Interviewer: The target is the bifunctional adenosylcobinamide kinase/adenosylcobinamide-phosphate guanylyltransferase from Sporomusaceae.

Target sequence: MDVAEIILVTGGARSGKSAFAERRVAAMAEQVGYIATAQAWDEEMRLRIEIHQQRRPAGWQTYEAPRQAASVLTKAAFETKAILFDCLTMFVTNCMCQKDFPLDPEDGQRYIAKETEALLRAAQQAPCPVVFVTNEVGLGIVPDNAMSRAFRDYAGWVNQQVASQAQQVFLVVSGLAVDVRRLAEAE

Starting nanobody, numbered sequentially like the target: QVQLVESGGGLVQAGGSLRLSCAASGSVSSFLQMGWYRQAPGKQREVVATSLSSGITDYADSVKGRFTISRDNDKNTVDLQMNNLKPEDTADYYCRAIKLLPTGFLLFYWGQGTQVTVSS

The predicted pose of the binder on its target:
């Protein structure tokens, strides 16, 4: 099997999934494009972003993608040899924070589907491997309001779409990674 | 746990001004976004203005130049100054807040609404 073109890394908060994804992509190439979806929305987020930046190898190129993630991925893929996309959860968050994001759940789903299709097309056409990081959703407490539930539904749906196109899917639990695609039941 | 309370609605003549205020429990700096939405009778709820915790603001085209959103993170408030009001601005106005959890998940909160009526 050739080098995997799309890899998905999922897990819970503080599972070690980011460290695993970073090690995985570093093993693929020295020239890594790090796509950052998080924004410095407040002081707490700014400090988190700063800490993460200090941990990354100095030679990685950072690309900011609070918007237009597909275009940013395409650009980064032409300029580097492997992509680490961090993360799909924030990709969904950024969509829902747009002023024009639909309040109607079905229209919201169509918006998310369009953005996700563009992102996946960019990843499929990339001349280098793309590693996506995400959060595992759907195992926690169901929120008691419709819009918070919609977020979980959108994020879960995006994770499934990316996984369906990924050659490898890793679940990280307590710092240990399992390739769940190798263990999954055939359809 | 988070509660949003709007105030400042009422009856005003066309061309007049109103200032809406929304007070939120908890630290406003922990909210990713606060904003104002409105719903006219028989219509779907629509965005009016949004303010990110960074201070970046955005407006619906129909209110640009007339409405100004402002946010006070120390007081956990978001205000909407509405100038040059028109009858089509008549609606129930709702405050919304978005909290970003450390897990990356979003929580949304809505206020109960305050009515604005603009008479011709």
């Amino acid at each position: 099997m050739d080098v995997a073109e799309i890899i998905l890394v999922t897990g819970g908060a503080r599972s070690g999934k980011s460290a695993f994804a970073e090690r995985r992509v570093a093993a693929m190439a020295e020239q890594v494009g790090y796509i950052a979806t998080a924004q410095a929305w407040d002081e707490e987020m700014r400090l988190r972003i700063e800490i993460h930046q200090q941990r990354r190898p100095a030679g990685w190129q950072t690309y900011e993608a609070p918007r237009q993630a597909a275009s940013v991925l395409t650009k980064a893929a032409f300029e580097t040899k492997a992509i680490l996309f961090d993360c799909l959860t924030m990709f969904v968050t950024n969509c829902m924070c747009q002023k024009d994001f639909p309040l109607d759940p079905e229209d919201g789903q169509r918006y998310i589907a369009k953005e996700t299709e563009a992102l996946l097309r960019a990843a499929q056409q990339a001349p280098c491997p793309v590693v996506f990081v995400t959060n595992e959703v759907g195992l926690g407490i169901v929120p008691d309001n419709a819009m918070s539930r919609a977020f979980r539904d959108y994020a879960g749906w995006v994770n499934q779409q990316v996984a369906s196109q990924a050659q490898q899917v890793f679940l990280v639990v307590s710092g240990l990674a399992v390739d769940v695609r190798r263990l999954a039941e055939a359809e | 746990q988070v509660q949003l309370v709007e105030s400042g609605g009422g009856l005003v003549q066309a061309g007049g001004s109103l200032r809406l205020s929304c007070a939120a429990s908890g630290s406003v700096s922990s909210f990713l976004q606060m904003g104002w939405y409105r719903q006219a009778p028989g219509k779907q709820r629509e965005v009016v203005a949004t303010s990110l915790s960074s201070g970046i603001t955005d407006y619906a085209d129909s209110v640009k130049g007339r409405f100004t959103i402002s946010r006070d993170n120390d007081k956990n408030t978001v205000d909407l100054q509405m100038n040059n009001l028109k009858p089509e601005d008549t609606a129930d106005y709702y405050c919304r807040a978005i909290k970003l959890l450390p897990t990356g998940f979003l929580l949304f909160y809505w206020g109960q609404g305050t009515q604005v009526t603009v008479s011709s």

Designer: All structures and outcomes here are predicted rather than measured, so real binding may differ.

Interviewer: What does T103S do in the binder's CDR3?

Designer: Computed binding stays about level. Thr103 rests against the target's Ala13, whereas serine, a methyl group smaller, gives that up and makes a backbone hydrogen bond to the target's Asn135. The exchange seems roughly even, and the starting design remains the incumbent.

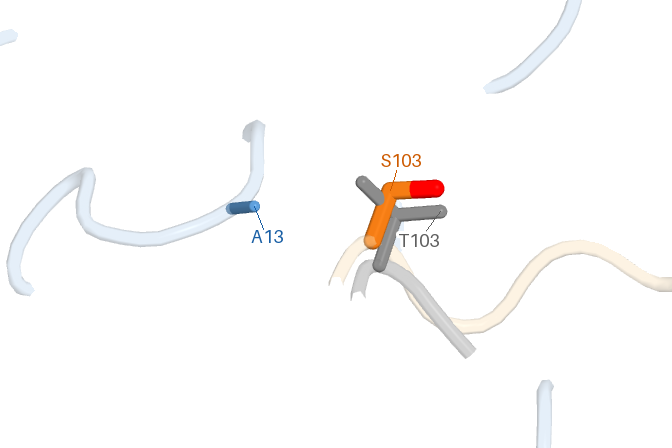
T103S beside the target's Ala13, with the old side chain in gray, the new one in orange and target residues in blue. The close-ups each come from a single predicted structure, whose polar contacts are dashed; some don't hold up in repeat predictions, and the text doesn't count them.

Interviewer: What about F108Y, farther along that loop?

Designer: The calculation strongly disfavors it. Phe108 lies against the target's Met96 and Met147, with a backbone hydrogen bond to Ser148. With tyrosine, the complex cannot be placed reliably, so there are no new contacts to read. My inference is that the added hydroxyl is hard to accommodate among those nonpolar methionines. Phenylalanine stays.

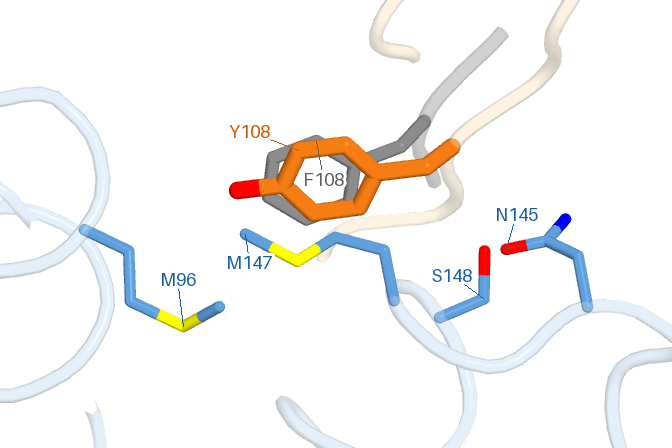
F108Y with the target's Met96, Asn145, Met147 and Ser148.

Interviewer: And T103H?

Designer: The calculation has no real preference. Histidine keeps threonine's contact with the target's Ala13 and adds a hydrogen bond to that residue's backbone. An exposed polar group already bonds with water, which may be why the new bond brings no clear gain. Thr103 is retained.

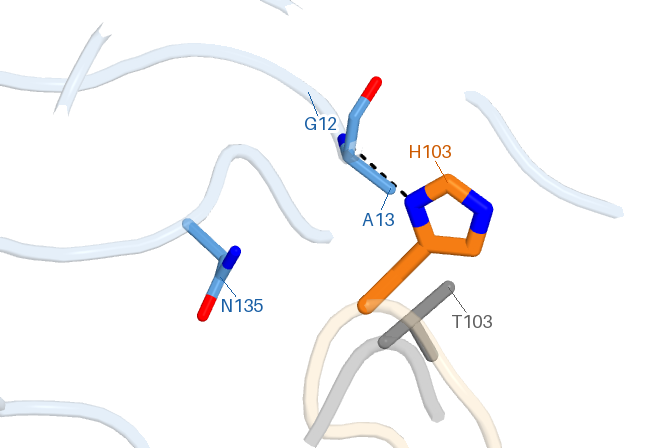
T103H with the target's Gly12, Ala13 and Asn135.

Interviewer: How does the neighboring substitution P102V fare?

Designer: It leaves computed binding essentially unchanged. Pro102 only grazes the target's Arg48, and valine has no lasting contact with the target. There seems to be little to lose here, even when proline's constraint on the backbone is removed. The incumbent stands.

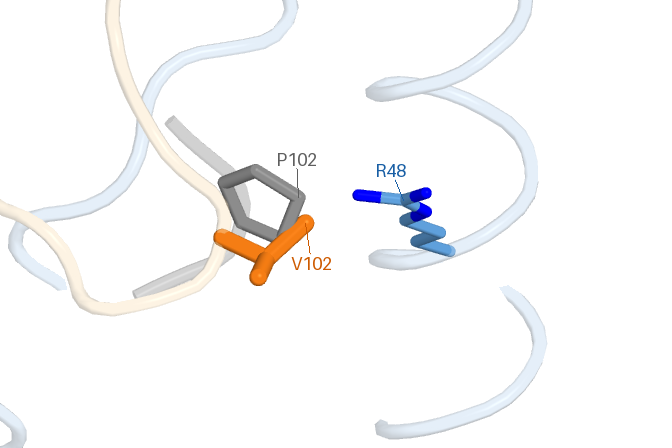
P102V near the target's Arg48.

Interviewer: What happens with L107F, also in CDR3?

Designer: Again, computed binding hardly moves. Leu107 just brushes the target's Ser148, while phenylalanine settles against Pro143 in a target loop. Aromatic rings often pair well with proline, but this pairing brings no evident advantage, and leucine stays.

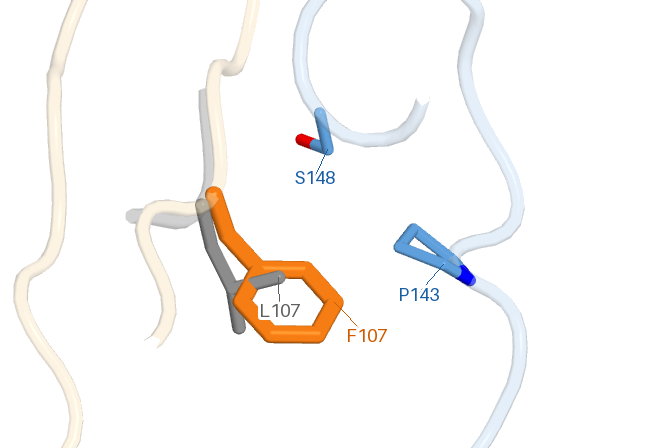
L107F with the target's Pro143 and Ser148.

Interviewer: Over in CDR1, what is the result of Q33S?

Designer: Computed binding goes down. Gln33 hydrogen-bonds to the backbone of the target's Cys97, at the end of a helix, and the serine variant yields no dependable binding arrangement. Serine can form hydrogen bonds too, but it is probably too short to span this gap. We keep glutamine.

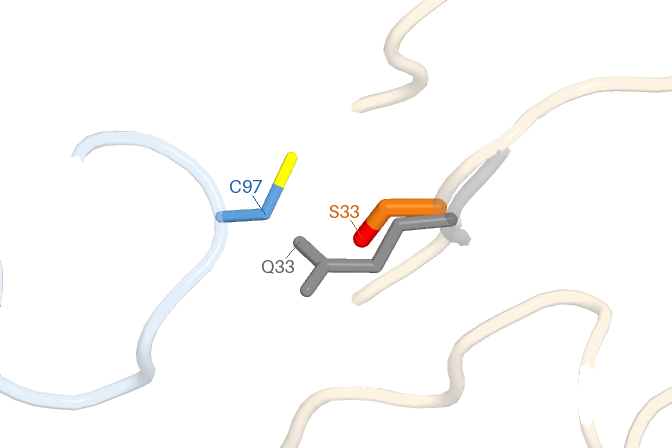
Q33S beside the target's Cys97.

Interviewer: Back in CDR3, how about L106F?

Designer: That step is disfavored by the calculation. Leu106 nestles among the target's Thr93, Met96 and Phe151, a largely nonpolar patch formed by helices. With phenylalanine, the binder's position becomes uncertain. The ring is just as suited to an oily surface, so I suspect its size and flat shape are the problem. Leucine remains.

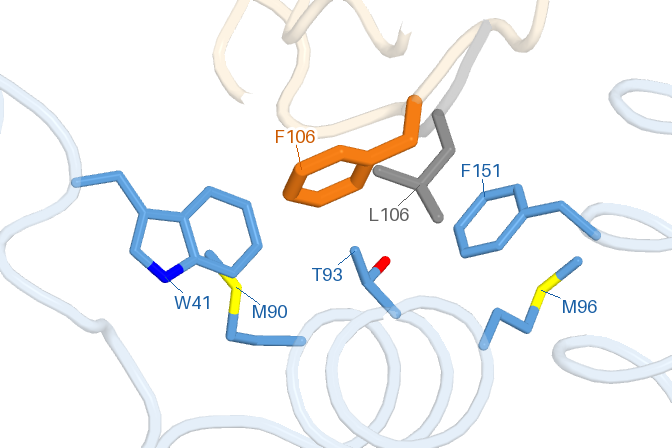
L106F with the target's Trp41, Met90, Thr93, Met96 and Phe151.

Interviewer: What does S53V do in CDR2?

Designer: It is about neutral in the calculation. Ser53 hydrogen-bonds to the backbone of the target's Trp41. Valine has no hydroxyl for that bond, but leans against the same tryptophan. Nonpolar contact apparently makes up for the polar one, and the starting design is still the incumbent.

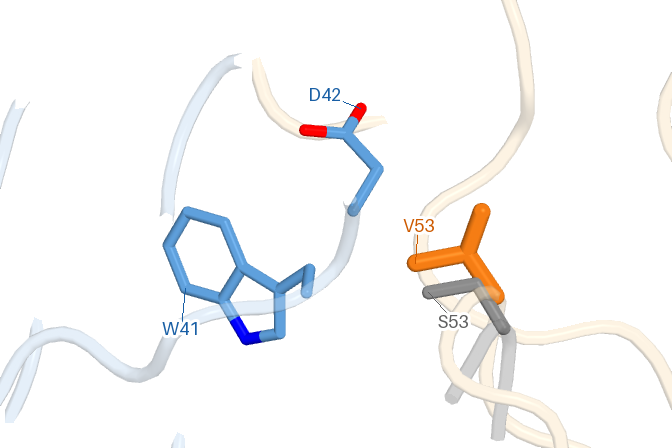
S53V with the target's Trp41 and Asp42.

Interviewer: What comes of G104R, in CDR3?

Designer: Computed binding goes up sharply. Gly104 offers a backbone hydrogen bond to the target's Thr93. Arginine loses that bond but lays its side chain against the target's Thr89 and Met90. It also comes close to the target's Arg48, a like charge that would ordinarily repel it. The likely explanation is that its long chain fills space that glycine leaves empty, outweighing those costs. This design becomes the incumbent.

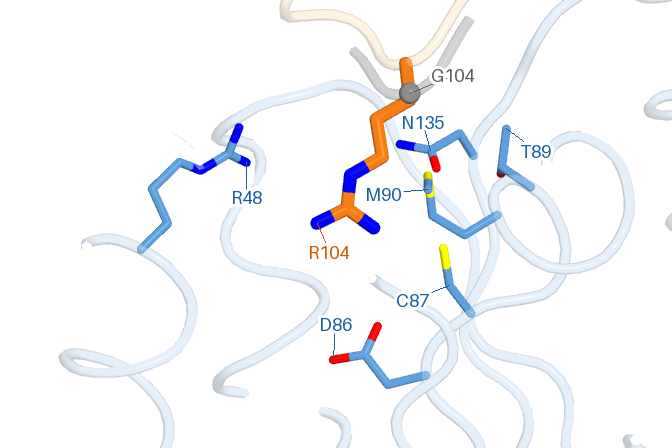
G104R with the target's Arg48, Asp86, Cys87, Thr89, Met90 and Asn135.

Interviewer: With Arg104 in place, what does S53R do?

Designer: Computed binding holds roughly steady. Arginine replaces serine's hydrogen bond to the target's Trp41 with side-chain contact against Trp41 and Asp42, including a salt bridge to the aspartate. Meanwhile, the binder's Ser54 loses its backbone hydrogen bond with Trp41. The gains and losses may simply cancel, so an appealing charge pair has to be weighed along with its neighbors. Ser53 stays.

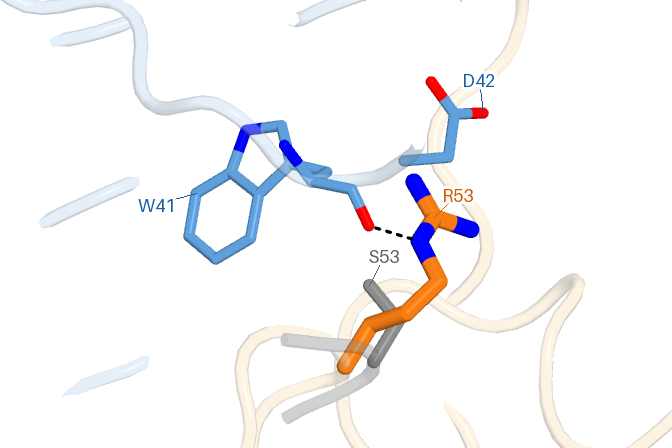
S53R with the target's Trp41 and Asp42.

Interviewer: And R104Q?

Designer: The calculation disfavors it relative to the incumbent. Glutamine removes the like-charge pairing with the target's Arg48 and still touches Thr89, but it loses Met90. That suggests arginine's reach matters more than the repulsion, although this substitution changes length and charge together and cannot separate them. Arg104 is kept.

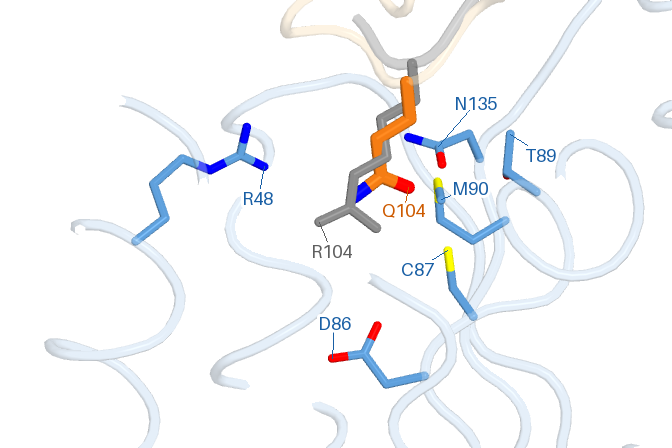
R104Q with the target's Arg48, Asp86, Cys87, Thr89, Met90 and Asn135.

Interviewer: What about F105M, right next door?

Designer: This one is favored by the calculation. In the incumbent, Phe105 touches the target's Val137, Pro143, Phe151 and Arg152. Methionine keeps these except for Val137. Elsewhere, the binder's Ser54 loses its backbone bond with the target's Trp41, and the binder's Arg104 loses touch with the target's Met90.

The contacts therefore do not explain the gain, and they show that Met90 cannot be the whole story behind Arg104. A flexible nonpolar chain may just fit more comfortably than a rigid ring. The incumbent now carries G104R+F105M.

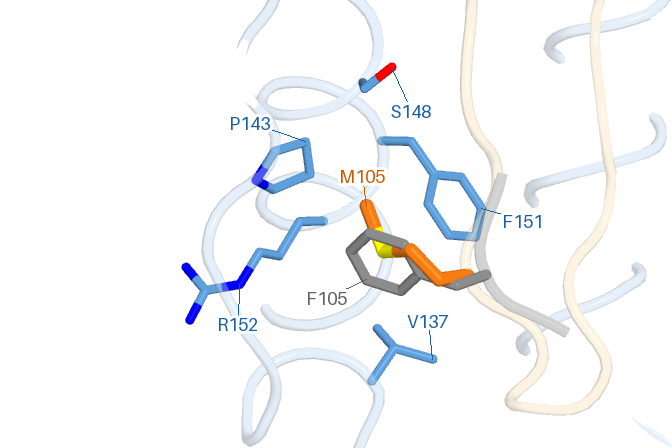
F105M with the target's Val137, Pro143, Ser148, Phe151 and Arg152.

Interviewer: How does F108N do on that background?

Designer: Computed binding falls steeply. Here Phe108 sits against the target's Met96, Met147 and Ser148, with backbone hydrogen bonds to Asn145 and Ser148. Asparagine retains only the Met147 contact. The effect spreads along CDR3: Arg104 loses the target's Asn135, and Met105 loses the target's Phe151 and Arg152.

New contacts appear between the binder's Gln33, Thr50 and Ser54 and the target's Cys97, Lys99 and Gln39, respectively, but they do not compensate. Taken with the tyrosine result, this suggests that a fully nonpolar ring at 108 helps seat the loop. The incumbent is unchanged.

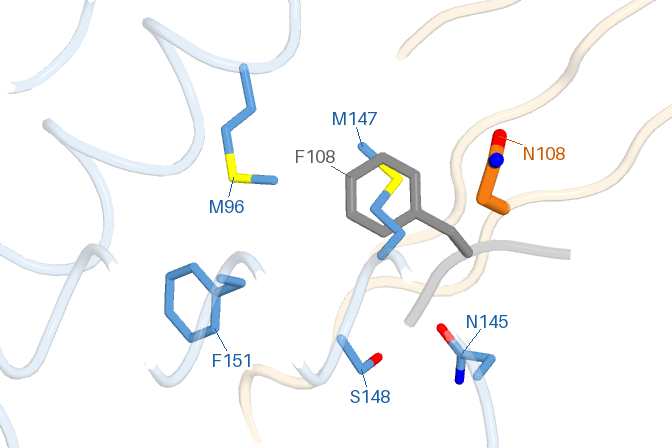
F108N with the target's Met96, Asn145, Met147, Ser148 and Phe151.

Interviewer: Returning to CDR1, what is the outcome of Q33A?

Designer: It is disfavored by the calculation. Glutamine's hydrogen bond to the backbone of the target's Cys97 disappears, and alanine makes no stable contact in its place. Both short replacements lower computed binding, which points to a need for a polar group on a long enough arm. Gln33 stays.

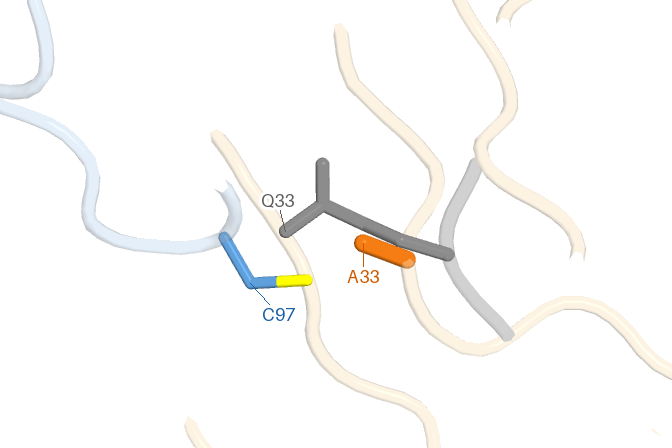
Q33A beside the target's Cys97.

Interviewer: And L106Y, in CDR3?

Designer: Computed binding drops a long way. Leucine's fit against the target's Thr93, Met96 and Phe151 gives way to a complex with no trustworthy arrangement. As with phenylalanine, the ring is plausibly too bulky, and burying a hydroxyl could add to the cost. Leucine is retained.

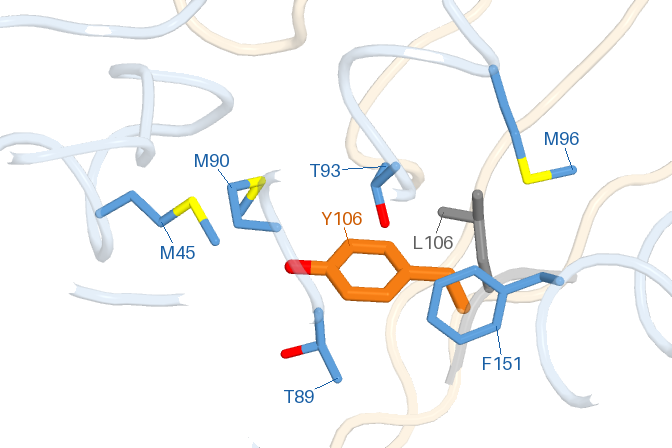
L106Y with the target's Met45, Thr89, Met90, Thr93, Met96 and Phe151.

Interviewer: Which design comes out best overall?

Designer: The one carrying G104R+F105M. The calculation favors it strongly over the start, and its interface is predicted with confidence.

Final sequence: QVQLVESGGGLVQAGGSLRLSCAASGSVSSFLQMGWYRQAPGKQREVVATSLSSGITDYADSVKGRFTISRDNDKNTVDLQMNNLKPEDTADYYCRAIKLLPTRMLLFYWGQGTQVTVSS

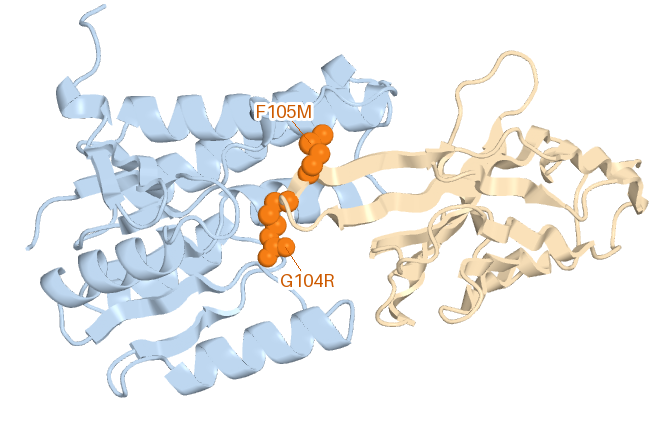
The whole final complex, with the target in pale blue, the binder in pale orange and the side chains that differ from the start as orange spheres.

Interviewer: So what does this target want from a binder?

Designer: The predictions favor a CDR3 fitted closely to the target's helices and adjoining loops. At binder position 104 they favor arginine, which ends up against the target's Thr89 and Asn135, despite Arg48 nearby. At 105 they favor flexible methionine against the target's Pro143, Phe151 and Arg152. Position 106 suits a branched aliphatic leucine on the target's Thr93, Met96 and Phe151, and 108 suits phenylalanine on the target's Met96 and Met147. In CDR1, Gln33 supplies a long polar reach to the backbone of the target's Cys97.

Around that core, the binder's Leu32 meets the target's Trp41 and Cys97. Framework residues Tyr37, Arg45 and Trp110 meet the target's Leu103, and the binder's Val47 and Asp58 meet the target's Lys99, though none of these is tested by substitution. Binder positions 53, 102, 103 and 107 accept the replacements tried without a clear gain, even where a hydrogen bond or salt bridge forms.

The predictions argue against aromatic rings at 106, polar groups at 108, short side chains at 33, and glycine or glutamine in place of Arg104.